Client: A phenylalanine stands out near the tail of my target, the molybdopterin synthase subunit MoaD from Methanothrix, just before its closing serine and glycines.

The target sequence is: MRVVVRSFARFREVVGEEAAFDLPEGSTLADLLEEVASAHPGLERVLSELEGAGGIGVTVLLNRRGADPSDLRRTVLEEGDEVAILPPFSGG

My starting nanobody is: EVQLVESGGGLVQAGGSLRLSCVASGITYDIEVVAWYRQPPGNERDWVATIFDDAGLYADSVKGRFTVSRDNAKNTLYLQMNSLEPEDTATYYCWDFDHDIWGQGTLVTVSS

Backbone model:
Amino acid sequence: MRVVVRSFARFREVVGEEAAFDLPEGSTLADLLEEVASAHPGLERVLSELEGAGGIGVTVLLNRRGADPSDLRRTVLEEGDEVAILPPFSGG
Amino acid sequence: EVQLVESGGGLVQAGGSLRLSCVASGITYDIEVVAWYRQPPGNERDWVATIFDDAGLYADSVKGRFTVSRDNAKNTLYLQMNSLEPEDTATYYCWDFDHDIWGQGTLVTVSS
């Protein structure tokens, strides 16, 4: 199945504005993020620079809706899904 | 050079409503992500809401009371604030997420 990843801010420089990924049927949002990180090694560095202790240094939207970080391994993707990755919006 | 200008702030009684505007000028690109922040008197800036395309994300303290929207024809972003409370008193800023550009802010004062 094919999904599209949209990236913003510093992630855009690493992943590109928009990229398509082919994944096995039944792949999860967590599987997609692992594949993106594998294809773009610089992403791990950007994530560590944006986030302090313990948190994910990214805000994830699935089809324009926020995804709960605790559900990434449970969120199954479908053909044509759009995933956006953005830096977190917390005040620090 | 791109500049953001907030407007629509003012004095309002508790329970009232205001709509803030964020107008971009000098723009040569589409603004995709804009965040609203607020700075209460004597405190740090706190995140309020973000608009991404046509979707809104909200801090828990404003969820259900505030709504973000955009008017693409006017290149304007809005923050609709309903059911205002005295703790909503702050200077409100819009922020162009991709270009790290802040507006100068618009003051909202909510009286009891």

Consultant: All the structures and binding effects here are computed, not measured. Each trial makes a substitution in the template, meaning the best design so far. The starting nanobody has no reliably predicted placement on the target.

Client: What impact does Leu57Tyr, in the binder's CDR2, have on binding strength?

Consultant: Predicted binding strength decreases. Neither version settles into a trustworthy position, so contacts cannot explain why. Leu57 stays.

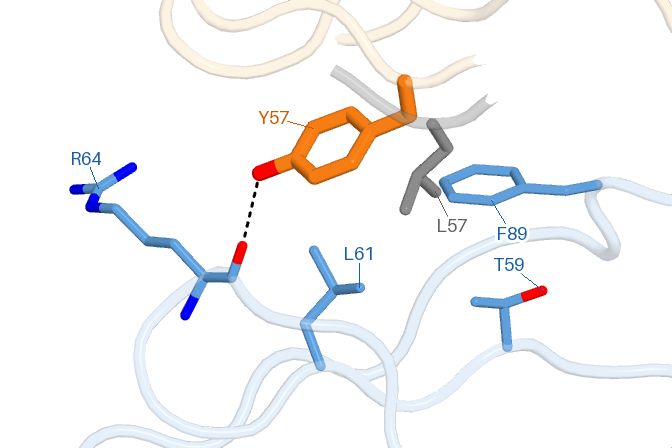
Leu57Tyr near target Leu61, Arg64 and Phe89, with the old side chain gray, the new one orange and target residues blue. Throughout, dashed lines are the polar contacts of just the one model drawn; a bond that most other predictions lack is treated as absent in the text.

Client: How does Leu57Met stack up against the template?

Consultant: Roughly level, by prediction. Methionine keeps leucine's hydrophobic character, but the docking remains uncertain and the template is unchanged.

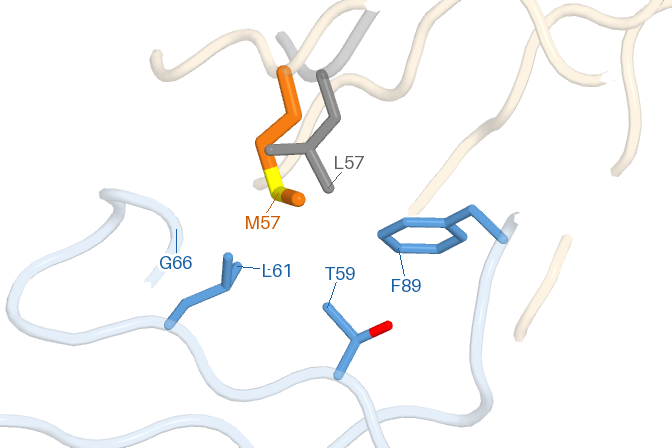
Leu57Met with target Thr59, Leu61 and Phe89.

Client: Does Phe52Ile, also in CDR2, do anything to binding?

Consultant: Not really, it is predicted to be neutral. Trading the aromatic ring for a branched chain leaves the placement unresolved, and Phe52 stays.

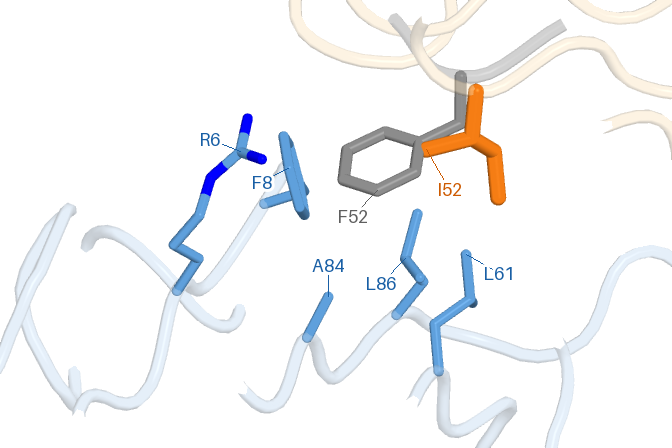
Phe52Ile with target Phe8, Leu61 and Leu86.

Client: What is the forecast for complex formation with Thr50Met, in the same loop?

Consultant: It is predicted to be disfavoured. Methionine is longer and lacks the hydroxyl, but without a dependable structure I cannot say which matters. Thr50 remains.

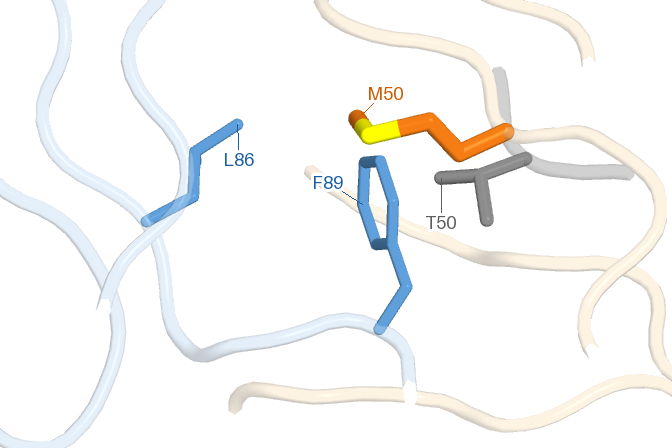
Thr50Met with target Leu86 and Phe89.

Client: How does Asp53Trp in CDR2 affect binding strength?

Consultant: Predicted strength is essentially unaffected. A large aromatic replaces a small acid, yet no clear binding arrangement emerges. The substitution is not kept.

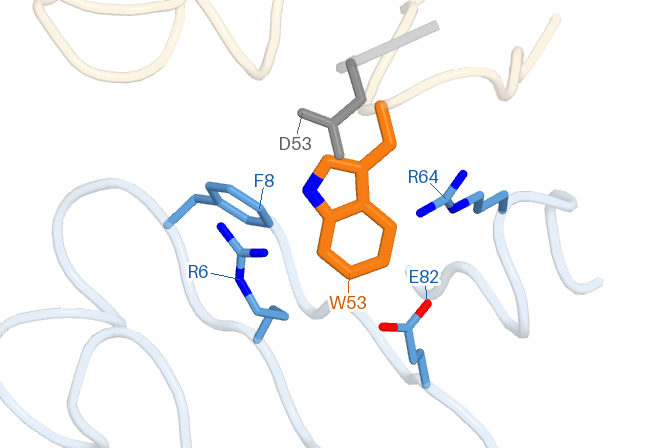
Asp53Trp with target Arg6, Phe8 and Arg64.

Client: Where does Phe52Val stand against the template?

Consultant: Ahead of it in the prediction, so it becomes the new template. The binder now has a credible placement, with Val52 nestled against the target's strand residues Phe8, Leu61 and Leu86. A compact hydrophobic side chain probably fits this patch where phenylalanine, or even the slightly larger isoleucine, does not.

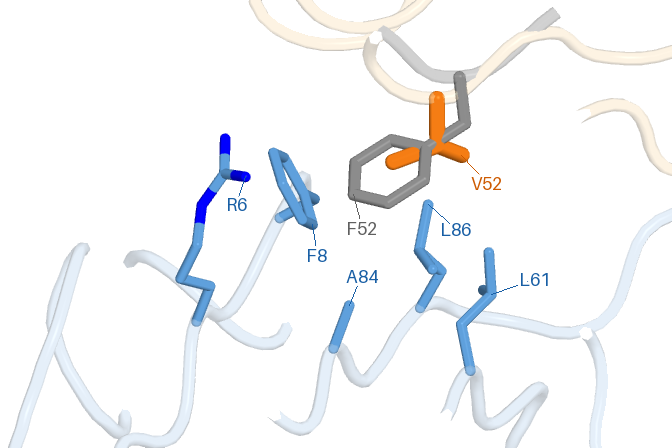
Phe52Val with target Phe8, Leu61 and Leu86.

Client: Does Asp100Glu, in CDR3, make any difference?

Consultant: Yes, it strengthens predicted binding and is carried forward. Neither acid touches the target consistently. Elsewhere, binder Val33 loses contact with target Leu86, and binder Phe97 with target Ala9 and Leu86. The contacts do not explain this gain.

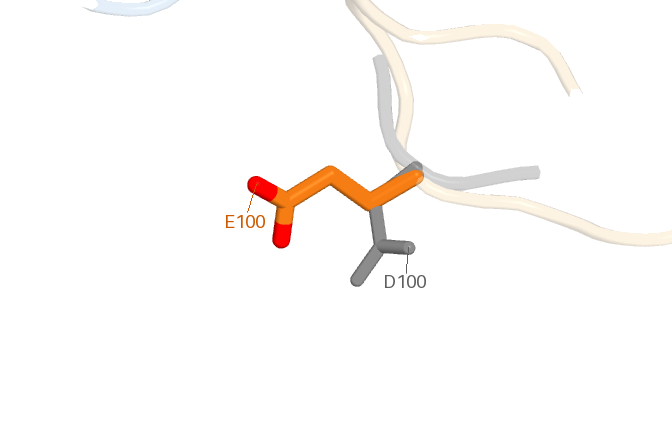
Asp100Glu, with the old binder laid onto the new pose and no target residue close enough to be drawn.

Client: What do you expect of Val52Met for complex formation?

Consultant: It is predicted to be disfavoured, so Val52 stays. Methionine still meets target Phe8 and Leu61, but gives up Leu86 and reaches Arg64 and Ala84. Binder Val33 regains Leu86, while binder Asp53 comes near the like-charged target Glu82. The longer chain may shift the loop unfavourably, again suggesting limited room.

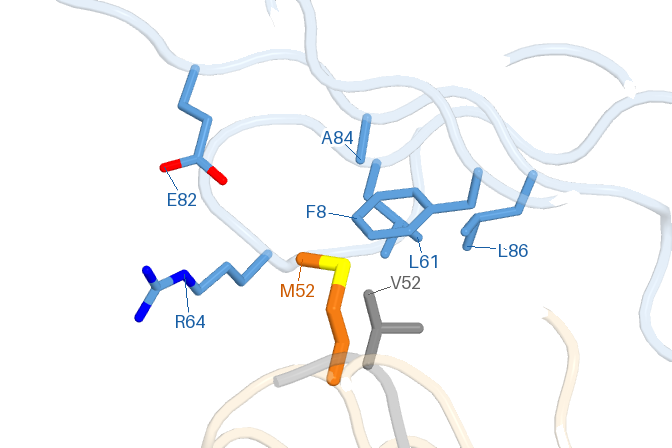
Val52Met with target Phe8, Leu61, Arg64, Ala84 and Leu86.

Client: What is the impact of Thr50Tyr?

Consultant: Predicted binding strength falls sharply, and the template stands. Thr50 rests against Phe89, the phenylalanine in the target's tail. With tyrosine the binder no longer docks convincingly, perhaps because the large ring takes space that Phe89 needs.

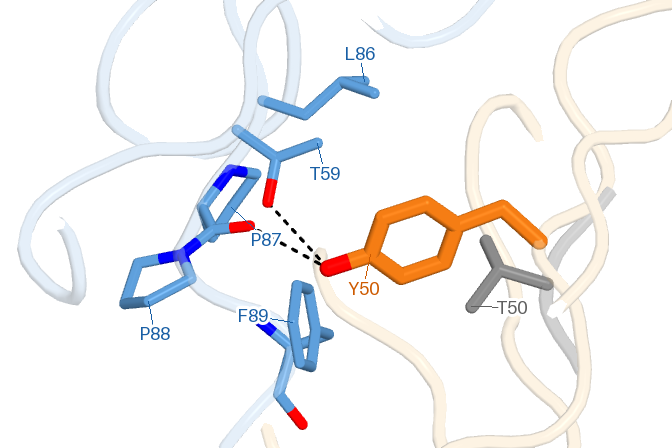
Thr50Tyr with target Leu86, Pro87 and Phe89.

Client: And how does Thr50Asn compare with the template?

Consultant: Far behind it in the prediction, so Thr50 stays. The defined placement is lost here too. Asparagine is close to threonine in size, so bulk cannot be the whole story. With methionine and tyrosine also faring worse, I infer that threonine's short, branched shape and methyl group suit the ring of target Phe89.

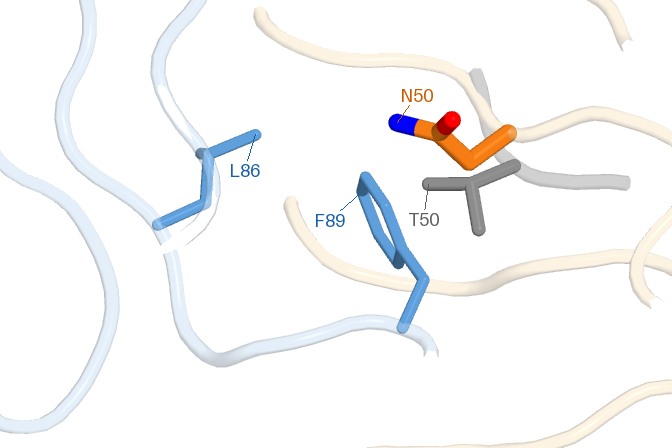
Thr50Asn with target Leu86 and Phe89.

Client: Does Leu57Val do anything to binding?

Consultant: Yes, it is predicted to weaken it, and Leu57 is retained. Both side chains touch target Leu61 and Phe89, and binder Val33 even recovers target Leu86, so the contacts give no direct explanation. Valine may fill the space less well. A medium-length aliphatic chain would fit the earlier results, where methionine is tolerated and tyrosine is not, though those structures are uncertain.

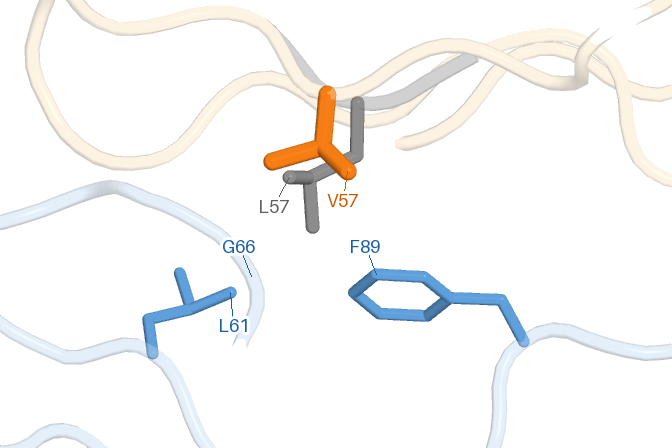
Leu57Val with target Leu61, Gly66 and Phe89.

Client: What outcome do you predict for Glu32Asp, in CDR1?

Consultant: Complex formation is predicted to be about unchanged, so Glu32 stays. Glutamate forms a salt bridge with the target's helix residue Arg12 but lies near its negatively charged Glu17. Aspartate keeps the bridge, avoids Glu17 and touches target Phe8. That looks tidier but brings no clear gain.

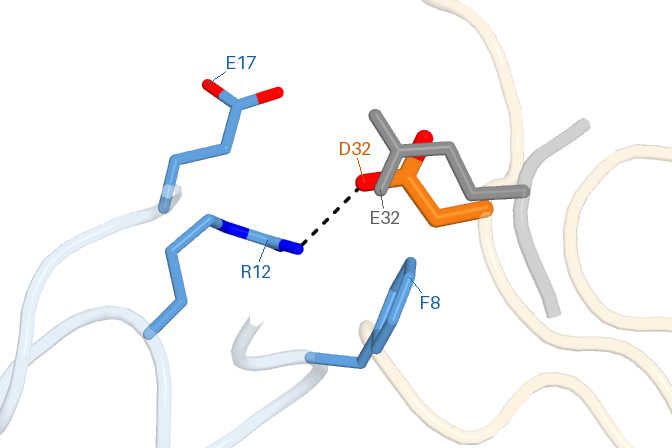
Glu32Asp with target Phe8, Arg12 and Glu17.

Client: What does Ala55Val, in CDR2, do to binding strength?

Consultant: Predicted strength increases, and this variant becomes the template. Both residues lie against target Arg64, and valine may cover more of that side chain's hydrocarbon stretch. Other contacts shift too: binder Val33 regains target Leu86, Val52 leaves target Leu61, and Asp98 loses a hydrogen bond to the backbone of target Ala9. The gain may therefore not be purely local.

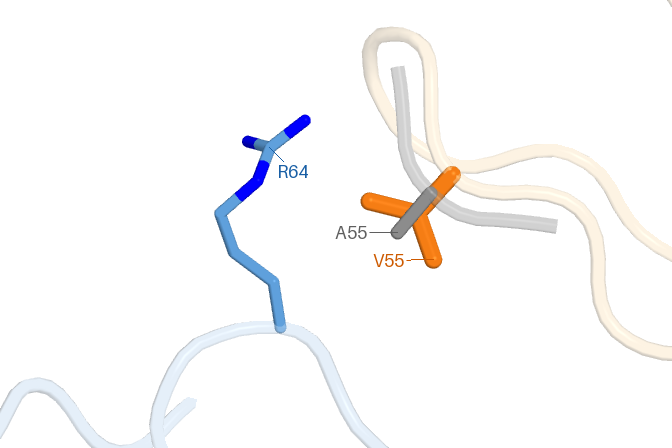
Ala55Val with target Arg64.

Client: How does Phe97Ala, in CDR3, stack up?

Consultant: Behind the template, by prediction, so Phe97 is kept. Its ring lies against target Pro87 and Phe89, whereas alanine only grazes Ala9 and Pro87. Binder Leu57 also loses Phe89. Binder Val33 and Ala35 pick up Phe89 and Trp47 meets target Ser90, but that rearrangement apparently cannot replace the aromatic surface.

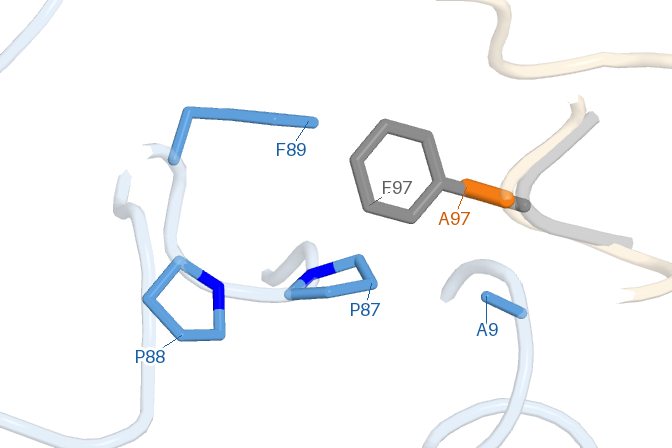
Phe97Ala with target Ala9, Pro87 and Phe89.

Client: Does Glu32His change binding at all?

Consultant: Not really, it is neutral in the prediction and is not adopted. In this template Glu32 touches target Phe8, pairs with Arg12 and sits near Glu17. Histidine keeps Phe8, leans against Arg12 and hydrogen bonds to it, without the repulsion from Glu17. A negative charge seems optional here.

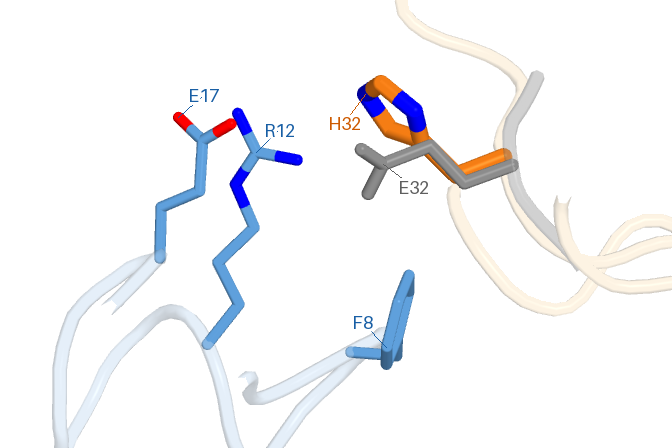
Glu32His with target Phe8, Arg12 and Glu17.

Client: What is your prediction for Asp54Glu, in CDR2?

Consultant: Complex formation is expected to be largely unaffected, so Asp54 stays. Its salt bridge to target Arg64 disappears, as glutamate finds no lasting partner, while binder framework residue Tyr37 gains packing against target Phe89. Either these changes offset each other or the bridge contributes little.

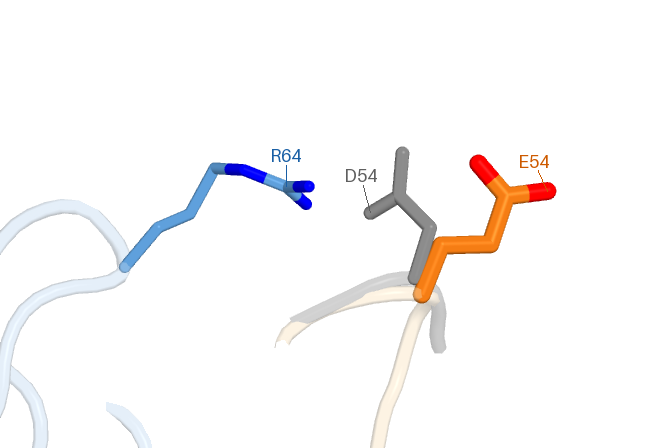
Asp54Glu with target Arg64.

Client: Which design comes out best overall?

Consultant: The one carrying Phe52Val, Ala55Val and Asp100Glu. It is predicted to bind far better than the start, with a confidently modelled interface.

Its sequence is: EVQLVESGGGLVQAGGSLRLSCVASGITYDIEVVAWYRQPPGNERDWVATIVDDVGLYADSVKGRFTVSRDNAKNTLYLQMNSLEPEDTATYYCWDFDHEIWGQGTLVTVSS

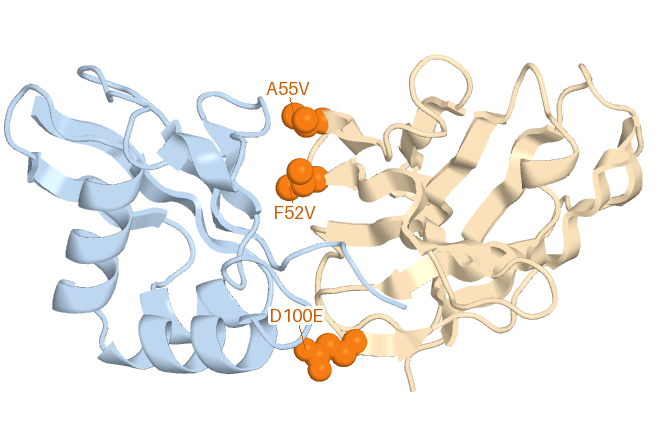
The final complex, with the target pale blue, the binder pale orange and the side chains that differ from the start as orange spheres.

Client: So what does this target want from a binder?

Consultant: The predictions favour a close hydrophobic fit around target Phe89, supplied by binder Trp47, Thr50, Leu57 and Phe97, with Tyr37 hydrogen bonding to its backbone. They favour threonine at position 50, a leucine-sized aliphatic chain at 57, which also covers target Leu61, and an aromatic ring over alanine at 97. Binder Val33 and Val52 cover target Phe8 and Leu86, and compact valine is the preferred choice at 52. Valine also beats alanine at 55, against target Arg64.

Around this core, binder acids pair with target arginines: Glu32 and Asp98 with Arg12, Asp53 with Arg6, and Asp54 with Arg64. Positions 32 and 54 tolerate the changes tried, so their bridges look negotiable. Glutamate is favoured at 100 for reasons the contacts do not reveal. The predictions argue against methionine, tyrosine or asparagine at 50, bulk at 52, tyrosine or valine at 57, and stripping the ring from 97.